Substitutions in an antibody Fv directed against ExbD

The target was the biopolymer transporter ExbD from Candidatus Desantisbacteria, with the sequence: MITAPLMMQPIMEVKLPKAVTVEGEEKENITVTIAMNGKIAVNEKEVTWGNFPAELTERIKRSTDKFVIIRADENASHGEMLKVMRIARDAGAKKQTIATEQKTK

The starting antibody Fv, numbered sequentially along its heavy (H:) and light (L:) chains, was: VH: QITLKESGPTLVKPTQTLTLTCTFSGFSLSTPFMGVSWIRQPPGKALEWLASINWNDKKEYNPSLKSRLTVTKDTSKNQVVLTMTNMDPVDTATYYCARDDIDGLDYWGQGTLVTVSS VL: DIQMTQSPSSLSTSVGDRVTITCRASQDIYKDLAWYQQKPGKAPKLLIHDASKLLSGVASRFSGSGSGTDFTFTISSLQPEDVATYFCQQNDTSPATFGQGTKLEIK

This is the structural model for those sequences.
Amino acid sequence: MITAPLMMQPIMEVKLPKAVTVEGEEKENITVTIAMNGKIAVNEKEVTWGNFPAELTERIKRSTDKFVIIRADENASHGEMLKVMRIARDAGAKKQTIATEQKTK
Amino acid sequence: QITLKESGPTLVKPTQTLTLTCTFSGFSLSTPFMGVSWIRQPPGKALEWLASINWNDKKEYNPSLKSRLTVTKDTSKNQVVLTMTNMDPVDTATYYCARDDIDGLDYWGQGTLVTVSS
Amino acid sequence: DIQMTQSPSSLSTSVGDRVTITCRASQDIYKDLAWYQQKPGKAPKLLIHDASKLLSGVASRFSGSGSGTDFTFTISSLQPEDVATYFCQQNDTSPATFGQGTKLEIK
Repeated sequence: MITAPLMMQPIMEVKLPKAVTVEGEEKENITVTIAMNGKIAVNEKEVTWGNFPAELTERIKRSTDKFVIIRADENASHGEMLKVMRIARDAGAKKQTIATEQKTK
Repeated sequence: QITLKESGPTLVKPTQTLTLTCTFSGFSLSTPFMGVSWIRQPPGKALEWLASINWNDKKEYNPSLKSRLTVTKDTSKNQVVLTMTNMDPVDTATYYCARDDIDGLDYWGQGTLVTVSS
Repeated sequence: DIQMTQSPSSLSTSVGDRVTITCRASQDIYKDLAWYQQKPGKAPKLLIHDASKLLSGVASRFSGSGSGTDFTFTISSLQPEDVATYFCQQNDTSPATFGQGTKLEIK
């Protein structure tokens, strides 16, 4: 069995928007992924949009830091991204950020 | 201190293209999560969302009008431009631009009435 | 598209009365509902977001509640300056859609 990092791909592929940002990841982060086809995942678990609030709430409830990172495909809708941010805030997230592709140089 | 203002023609003939400019101050589209939306309201009727553009240059359009709409921005000038092709008298409405924040459309321009008639 | 249906379409009542306006979504929108006030000749003003949360500077007599498909907007004691048309809006699913509005008048 091979357990190399390359064999443990993200549940969904995304193309991150290019931006100049400061990476602000902290331990016990919860990652929400929005794919270009509109599918959504919490950490490594794909969920339906209907189940997403409950799944995220459970993850935030158990998290010490309550920090949510949103990984959205560059083609994911702005509305979907804001919807995730609102749901995370309602579920008790204390901090949220968008994962972006850092500019080279 | 946040303001938005719509500018452009107030009278357009059928089939012509409408171009409206939203000029805003007190915020920037370089700020993460910030967006601007265009909304219209025919006289005495409900509001209809048309299009939006965000800080990351993501553009979204109302599917019923998508083939007629184009939205662009100039972040350095604090401007967003809406273009709507093939205008028809049913498109007569007040057109608004609004800041599209995480919680909703929290600041609106005063609106501009666009009349489409021969 | 998600259809937003408001009730009633108009309402006439007295200063000091409690006002209740409802908004129903054609599908589950969680709590992604906003309420706007629009006075004649003016742009809409956002009052409530996330179904129940007042924007800073909005009078405490305004409130909202609900989740899923059924939402309620309340003015606990109507004031003369509250004469306006009130709209709900969902921002759960693109395109964002608005209710047809409720025109509120004072007898």

All structures and effects on binding described here were computed, and none was measured.

The first mutant, H:D103Y, replaced an aspartate in CDR-H3 that formed a salt bridge with Arg89 of the target (whose residues carry no prefix). The substitution was computed to be unfavorable, and the starting design remained the current lead. The tyrosine could not be placed reliably, but loss of the charge facing Arg89 was a plausible cause.

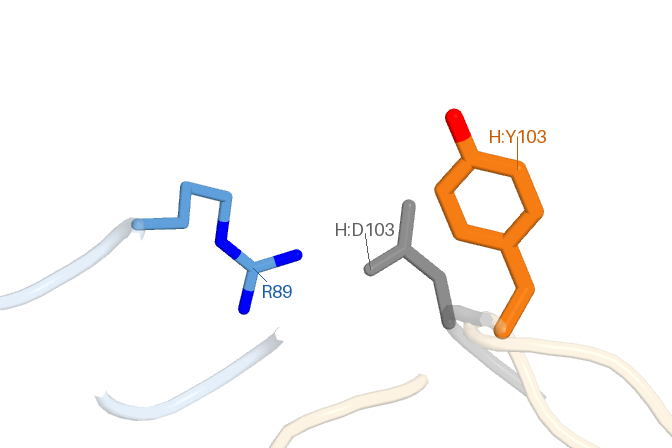
H:D103Y beside target Arg89, with the old side chain in gray, the new one in orange and the target in blue. In every panel, a dashed line is a polar contact in that particular model; the text goes by what most predictions agree on, which may be fewer bonds.

Also in CDR-H3, H:D100L changed an aspartate that only grazed His78 and Leu82. The result was a large predicted gain, and this mutant became the current lead. The leucine packed against both residues, suggesting that this helical patch preferred a nonpolar partner to a carboxylate, which is costly to strip of water. Elsewhere, L:Asp32 gained packing against Lys83, and new salt bridges joined L:Asp50 to Arg86 and L:Lys53 to Asp90.

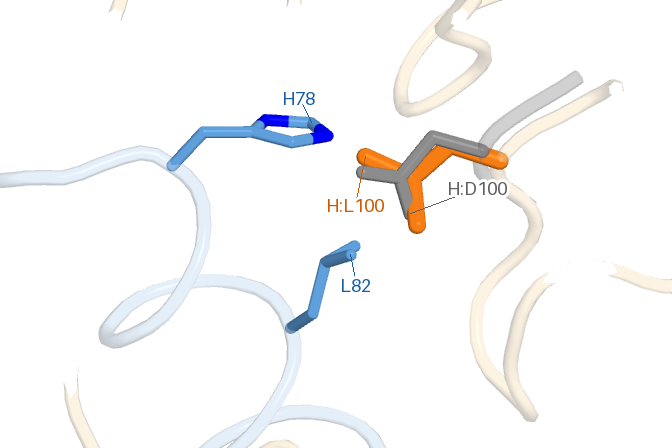
H:D100L with target His78 and Leu82.

H:Glu60 in CDR-H2 lay against Ser77 and His78 and hydrogen-bonded to the His78 backbone. Its replacement in H:E60L was predicted to destabilize the complex severely. The leucine's position was uncertain, but its side chain could not accept a hydrogen bond and probably left a polar part of the target unsatisfied.

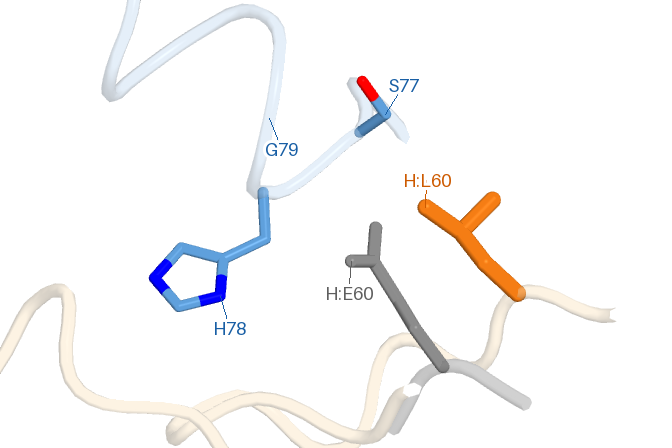
H:E60L near target Ser77, His78 and Gly79.

In the same loop, H:N54S shortened an asparagine that both packed against His78 and hydrogen-bonded to it. The substitution was predicted to be harmless, but offered no advantage and was not kept. Serine preserved the packing without the hydrogen bond, which implied that the bond contributed little.

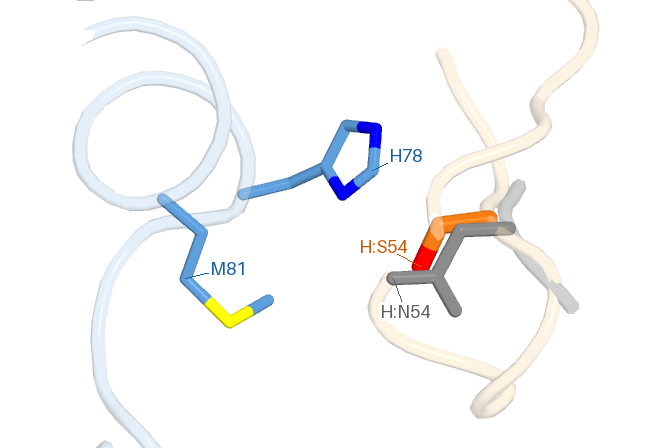
H:N54S alongside target His78 and Met81.

L:N91G removed the side chain of a CDR-L3 asparagine that hydrogen-bonded to Arg86 through both its backbone and its side chain. This was expected to reduce affinity. Glycine made no persistent contact with the target, and its flexibility may have explained why the backbone bond disappeared as well.

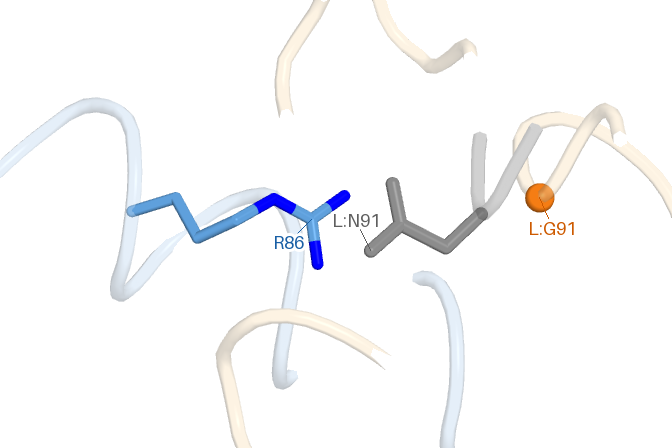
L:N91G next to target Arg86.

The framework residue L:His49, which only brushed Arg89, was exchanged in L:H49E. A predicted loss followed, even though the glutamate formed a salt bridge with Arg89. The contacts did not explain this result, although an additional acid beside L:Asp50 may have carried an electrostatic cost.

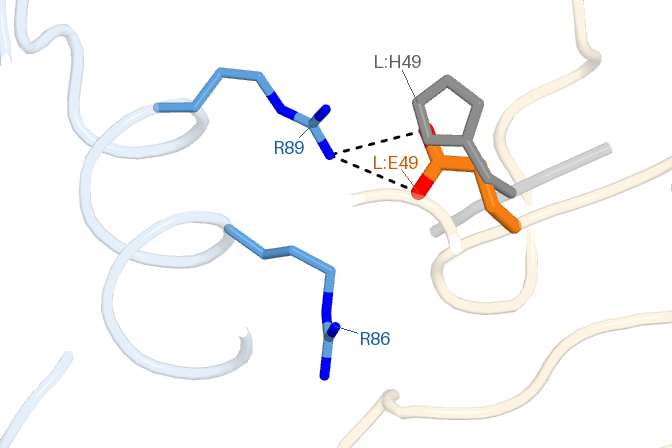
L:H49E with target Arg86 and Arg89.

H:I102W enlarged a CDR-H3 isoleucine that rested on Met85 and Arg86 and hydrogen-bonded to Arg86 through its own backbone. It was computed to be strongly unfavorable. No dependable placement emerged for the tryptophan, whose rigid ring system was probably too bulky for the space against the helix.

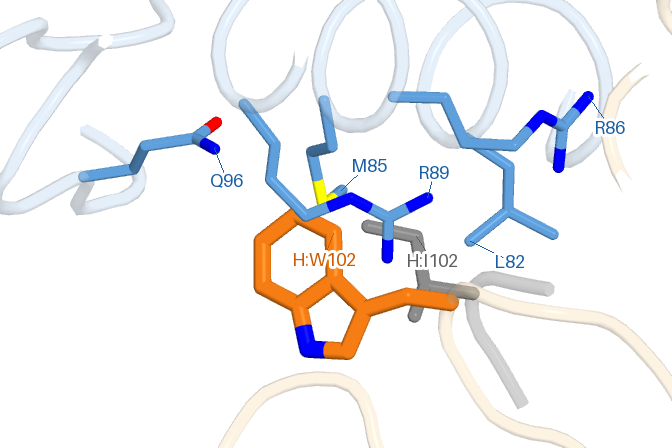
H:I102W among target Leu82, Met85, Arg86, Arg89 and Gln96.

In CDR-L1, L:Y30I replaced a tyrosine that packed against Pro53 and Ile87. The substitution was predicted to be harmful. Isoleucine made only marginal contact with Lys83, while L:Asp32 lost its packing against that lysine and L:Asn91 lost its side-chain hydrogen bond to Arg86. The shorter, branched residue apparently could not reach the surface that the tyrosine had covered.

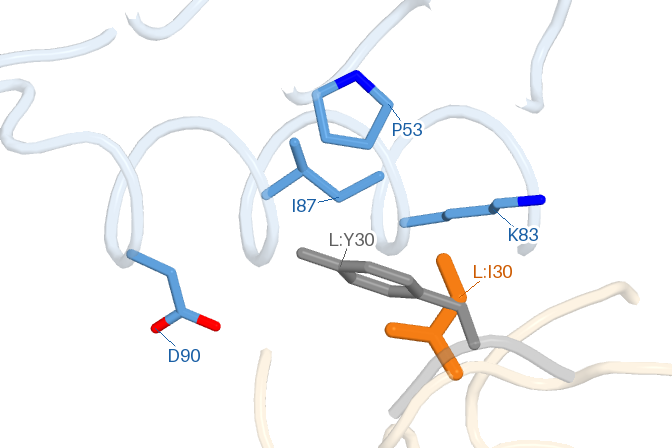
L:Y30I with target Pro53, Lys83, Ile87 and Asp90.

L:N91D converted the asparagine that hydrogen-bonded to Arg86 into an acid of similar shape. This was predicted to destabilize the complex. A salt bridge with Arg86 took the place of the hydrogen bonds. Together with the glycine mutant, the result suggested that the particular bonding geometry of asparagine mattered more here than a complementary charge.

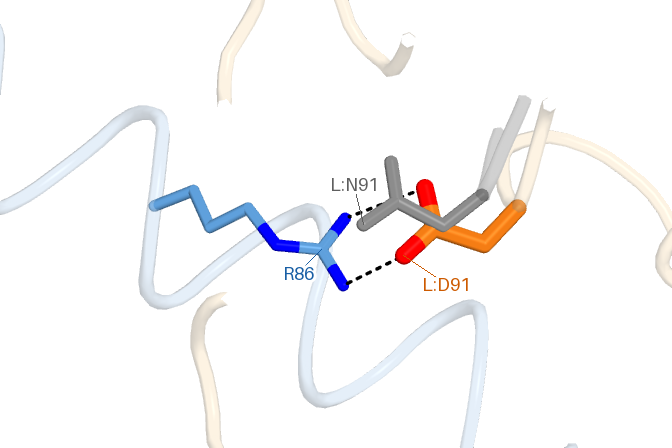
L:N91D beside target Arg86.

H:N56D introduced a charge at a CDR-H2 position in glancing contact with Pro17, Lys18 and Ala19. The outcome was a predicted loss. The aspartate had no lasting partner, H:Lys58 shifted from the Asn75 backbone to the Ala76 backbone and Ser77, and H:Leu100 lost its packing against His78. The penalty may therefore have been indirect.

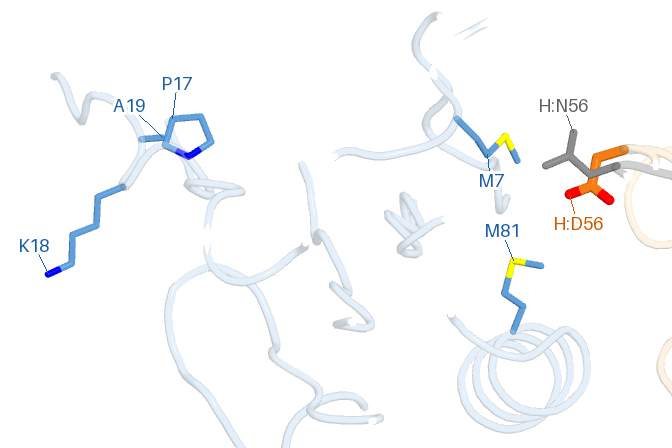
H:N56D near target Met7, Pro17, Lys18, Ala19 and Met81.

In CDR-H1, H:F33M exchanged a phenylalanine that sat against Met81, Met85 and Ile98. It was computed to be favorable and joined H:D100L in the current lead. Methionine retained those partners, extended its packing to His78 and Leu82, and hydrogen-bonded to His78 through its backbone, although H:Trp55 lost contact with Met81. A flexible side chain probably followed this largely nonpolar surface more closely than a flat ring could.

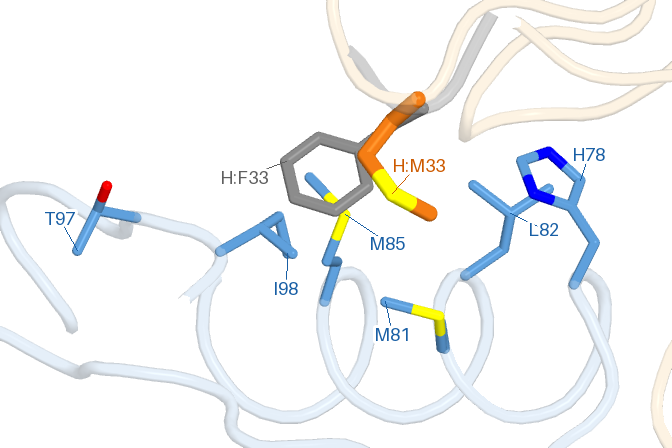
H:F33M among target His78, Met81, Leu82, Met85, Thr97 and Ile98.

L:H49W placed a larger ring at the framework histidine that lightly touched Arg89. It was expected to reduce affinity relative to the current lead. The tryptophan packed against Arg86 and Arg89, but L:Asp50 lost its salt bridge with Arg89 and L:Asn91 its hydrogen bonds to Arg86. The displaced polar interactions were probably worth more than the added packing. As with glutamate, closer contact from this position did not suffice.

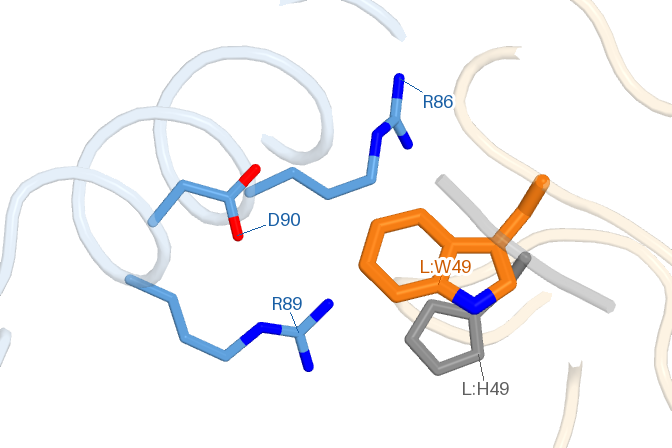
L:H49W with target Arg86, Arg89 and Asp90.

L:Ser94 in CDR-L3 had no consistent contact with the target. Its substitution, L:S94D, was computed to be roughly neutral and was not carried forward. The aspartate hydrogen-bonded to Ser77 and L:Asp50 gained packing against Arg86, whereas L:Asp92 lost its packing against Lys83. These changes may have offset one another.

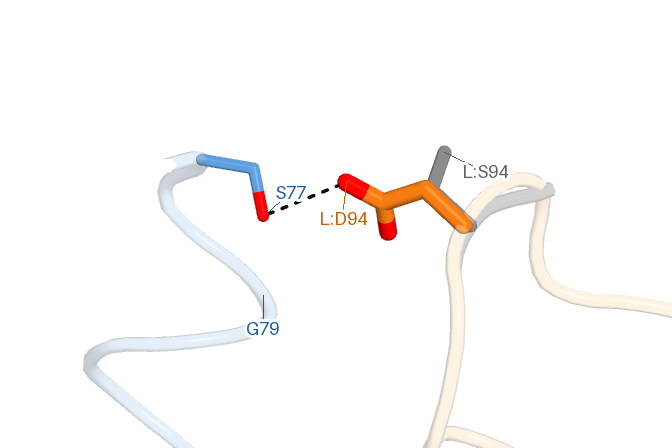
L:S94D near target Ser77 and Gly79.

L:D32M replaced a CDR-L1 aspartate that packed against Lys83 and formed a salt bridge with Arg86. The substitution was expected to enhance affinity and was added to the current lead. Methionine packed against both residues, probably using the hydrocarbon stems of their side chains while avoiding the cost of burying a charge. Elsewhere, H:Lys58 gained packing against Asn75, H:Ile102 against Arg89, and L:His49 hydrogen-bonded to Arg89. Hydrogen bonds involving backbone atoms were lost from H:Met33 and H:Glu60 to His78 and from H:Ile102 to Arg86, so the effect could not be traced to a single contact.

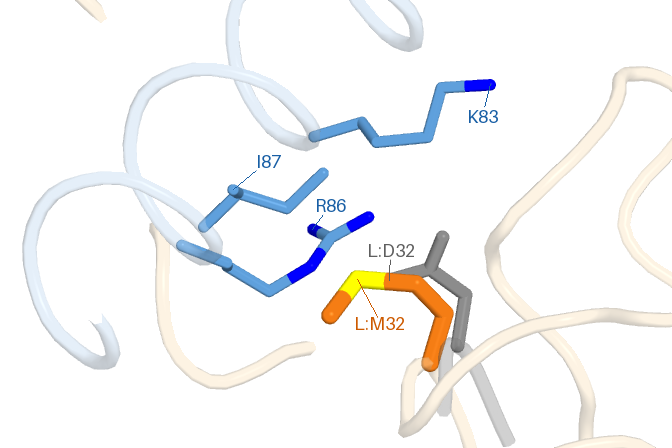
L:D32M alongside target Lys83, Arg86 and Ile87.

L:D92E lengthened a CDR-L3 aspartate that held Lys83 through a salt bridge and a hydrogen bond from its own backbone. It was predicted to be harmful. Glutamate kept the salt bridge and packed against the lysine, but the backbone bond disappeared, as did the packing of L:Asp50 against Arg86. New contacts from H:Glu60 to His78, H:Ile102 to Arg86 and L:Met32 to Ile87 evidently did not compensate. The shorter acid seemed to hold Lys83 at a more suitable distance.

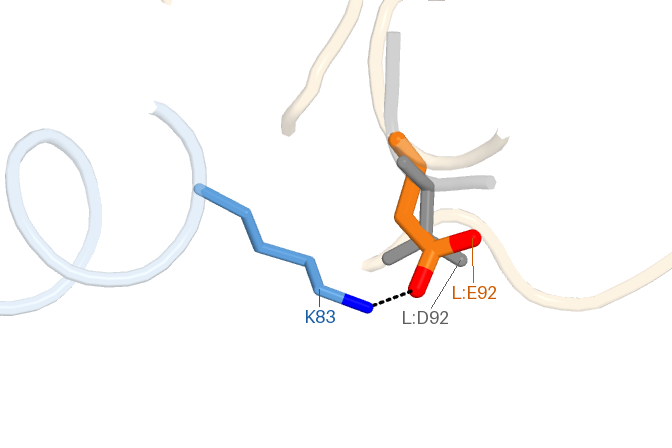
L:D92E next to target Lys83.

In CDR-H2, H:W55D exchanged a tryptophan lying against His78 for a small acid. Predicted affinity was essentially unchanged, and the current lead was retained. The aspartate did not engage the target steadily, but H:Glu60 regained its packing and hydrogen bond with His78, and the H:Ile102 backbone its bond to Arg86. Either the ring contributed little or these adjustments made up for it.

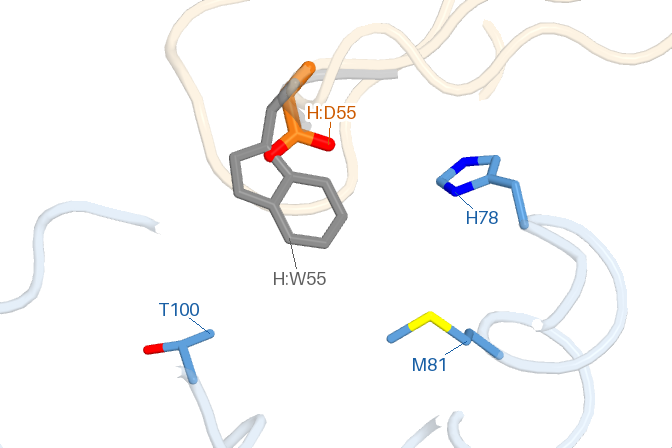
H:W55D with target His78, Met81 and Thr100.

The neighboring H:Asn56, which now only skimmed Lys103, was replaced in H:N56Y. This mutant showed no clear predicted gain or loss and was not adopted. Tyrosine packed against Pro17, Glu74 and Met81 and hydrogen-bonded to the Glu74 backbone. H:Trp55 also gained contact with Ile98 and H:Glu60 with His78, while H:Ile102 lost its packing against Arg89. The contacts did not explain why the broader interface brought no benefit.

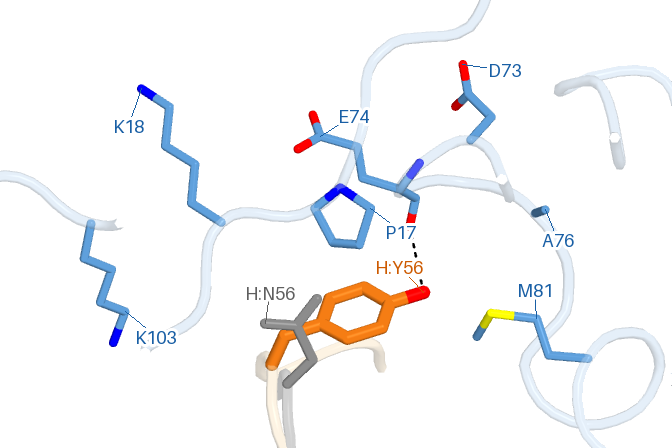
H:N56Y among target residues including Pro17, Glu74, Met81 and Lys103.

L:Y30F removed the hydroxyl from the CDR-L1 tyrosine, which in the current lead packed against Pro53 and Ile87 and hydrogen-bonded to Asp90. It was computed to be unfavorable. Phenylalanine kept only the contact with Pro53. Taken with the isoleucine mutant, this suggested that the ring supplied reach while the hydroxyl helped to position it.

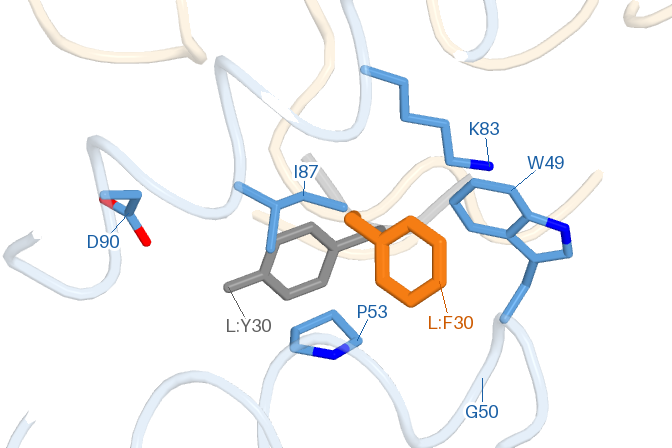
L:Y30F with target residues including Pro53, Ile87 and Asp90.

The best design overall was H:F33M + H:D100L + L:D32M, a large predicted gain over the starting Fv, and its interface was modelled with confidence. Its sequence was: VH: QITLKESGPTLVKPTQTLTLTCTFSGFSLSTPMMGVSWIRQPPGKALEWLASINWNDKKEYNPSLKSRLTVTKDTSKNQVVLTMTNMDPVDTATYYCARLDIDGLDYWGQGTLVTVSS VL: DIQMTQSPSSLSTSVGDRVTITCRASQDIYKMLAWYQQKPGKAPKLLIHDASKLLSGVASRFSGSGSGTDFTFTISSLQPEDVATYFCQQNDTSPATFGQGTKLEIK

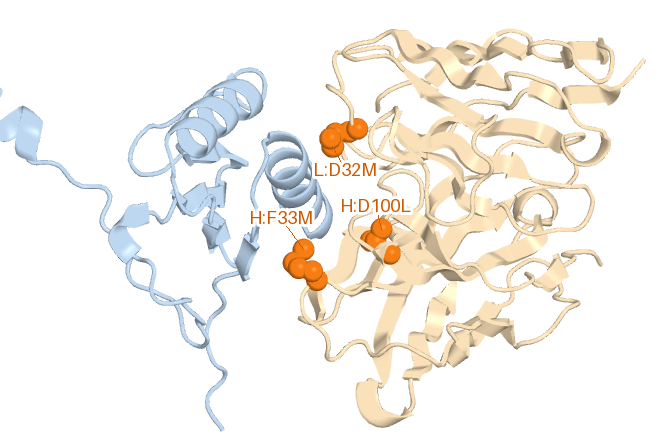
The final complex, with the target in pale blue, the binder in pale orange and the side chains that differ from the start as orange spheres.

Taken together, the predictions favored a binder that covered the helical surface from His78 to Asp90 with medium-sized nonpolar side chains and surrounded them with well-placed polar groups. H:Leu100 against His78 and Leu82 gave the largest predicted gain. H:Met33 spanned His78, Met81, Leu82, Met85 and Ile98, H:Ile102 covered Met85, Arg86 and Arg89, and L:Met32 lay along Lys83 and Arg86. Around this core, the favored residues were an acid at H:60 to hydrogen-bond near Ser77, an acid at H:103 for Arg89, asparagine at L:91 for Arg86, the shorter acid at L:92 for Lys83, and tyrosine at L:30 for Pro53, Ile87 and Asp90. Salt bridges from L:Lys31 to Asp90 and from L:Asp50 to Arg89 were also present, but were not tested by substitution.

The predictions disfavored a bulky ring at H:102, hydrophobic replacements for the acids at H:60 and H:103, glutamate or tryptophan at L:49, and aspartate at H:56. Even conservative changes were penalized at L:30, L:91 and L:92, whereas H:54, H:55 and L:94 tolerated the substitutions tried. Although this face of ExbD was rich in basic residues, adding acids opposite its arginines was computed to be unfavorable, and close nonpolar packing within the existing polar network was the better route to predicted affinity.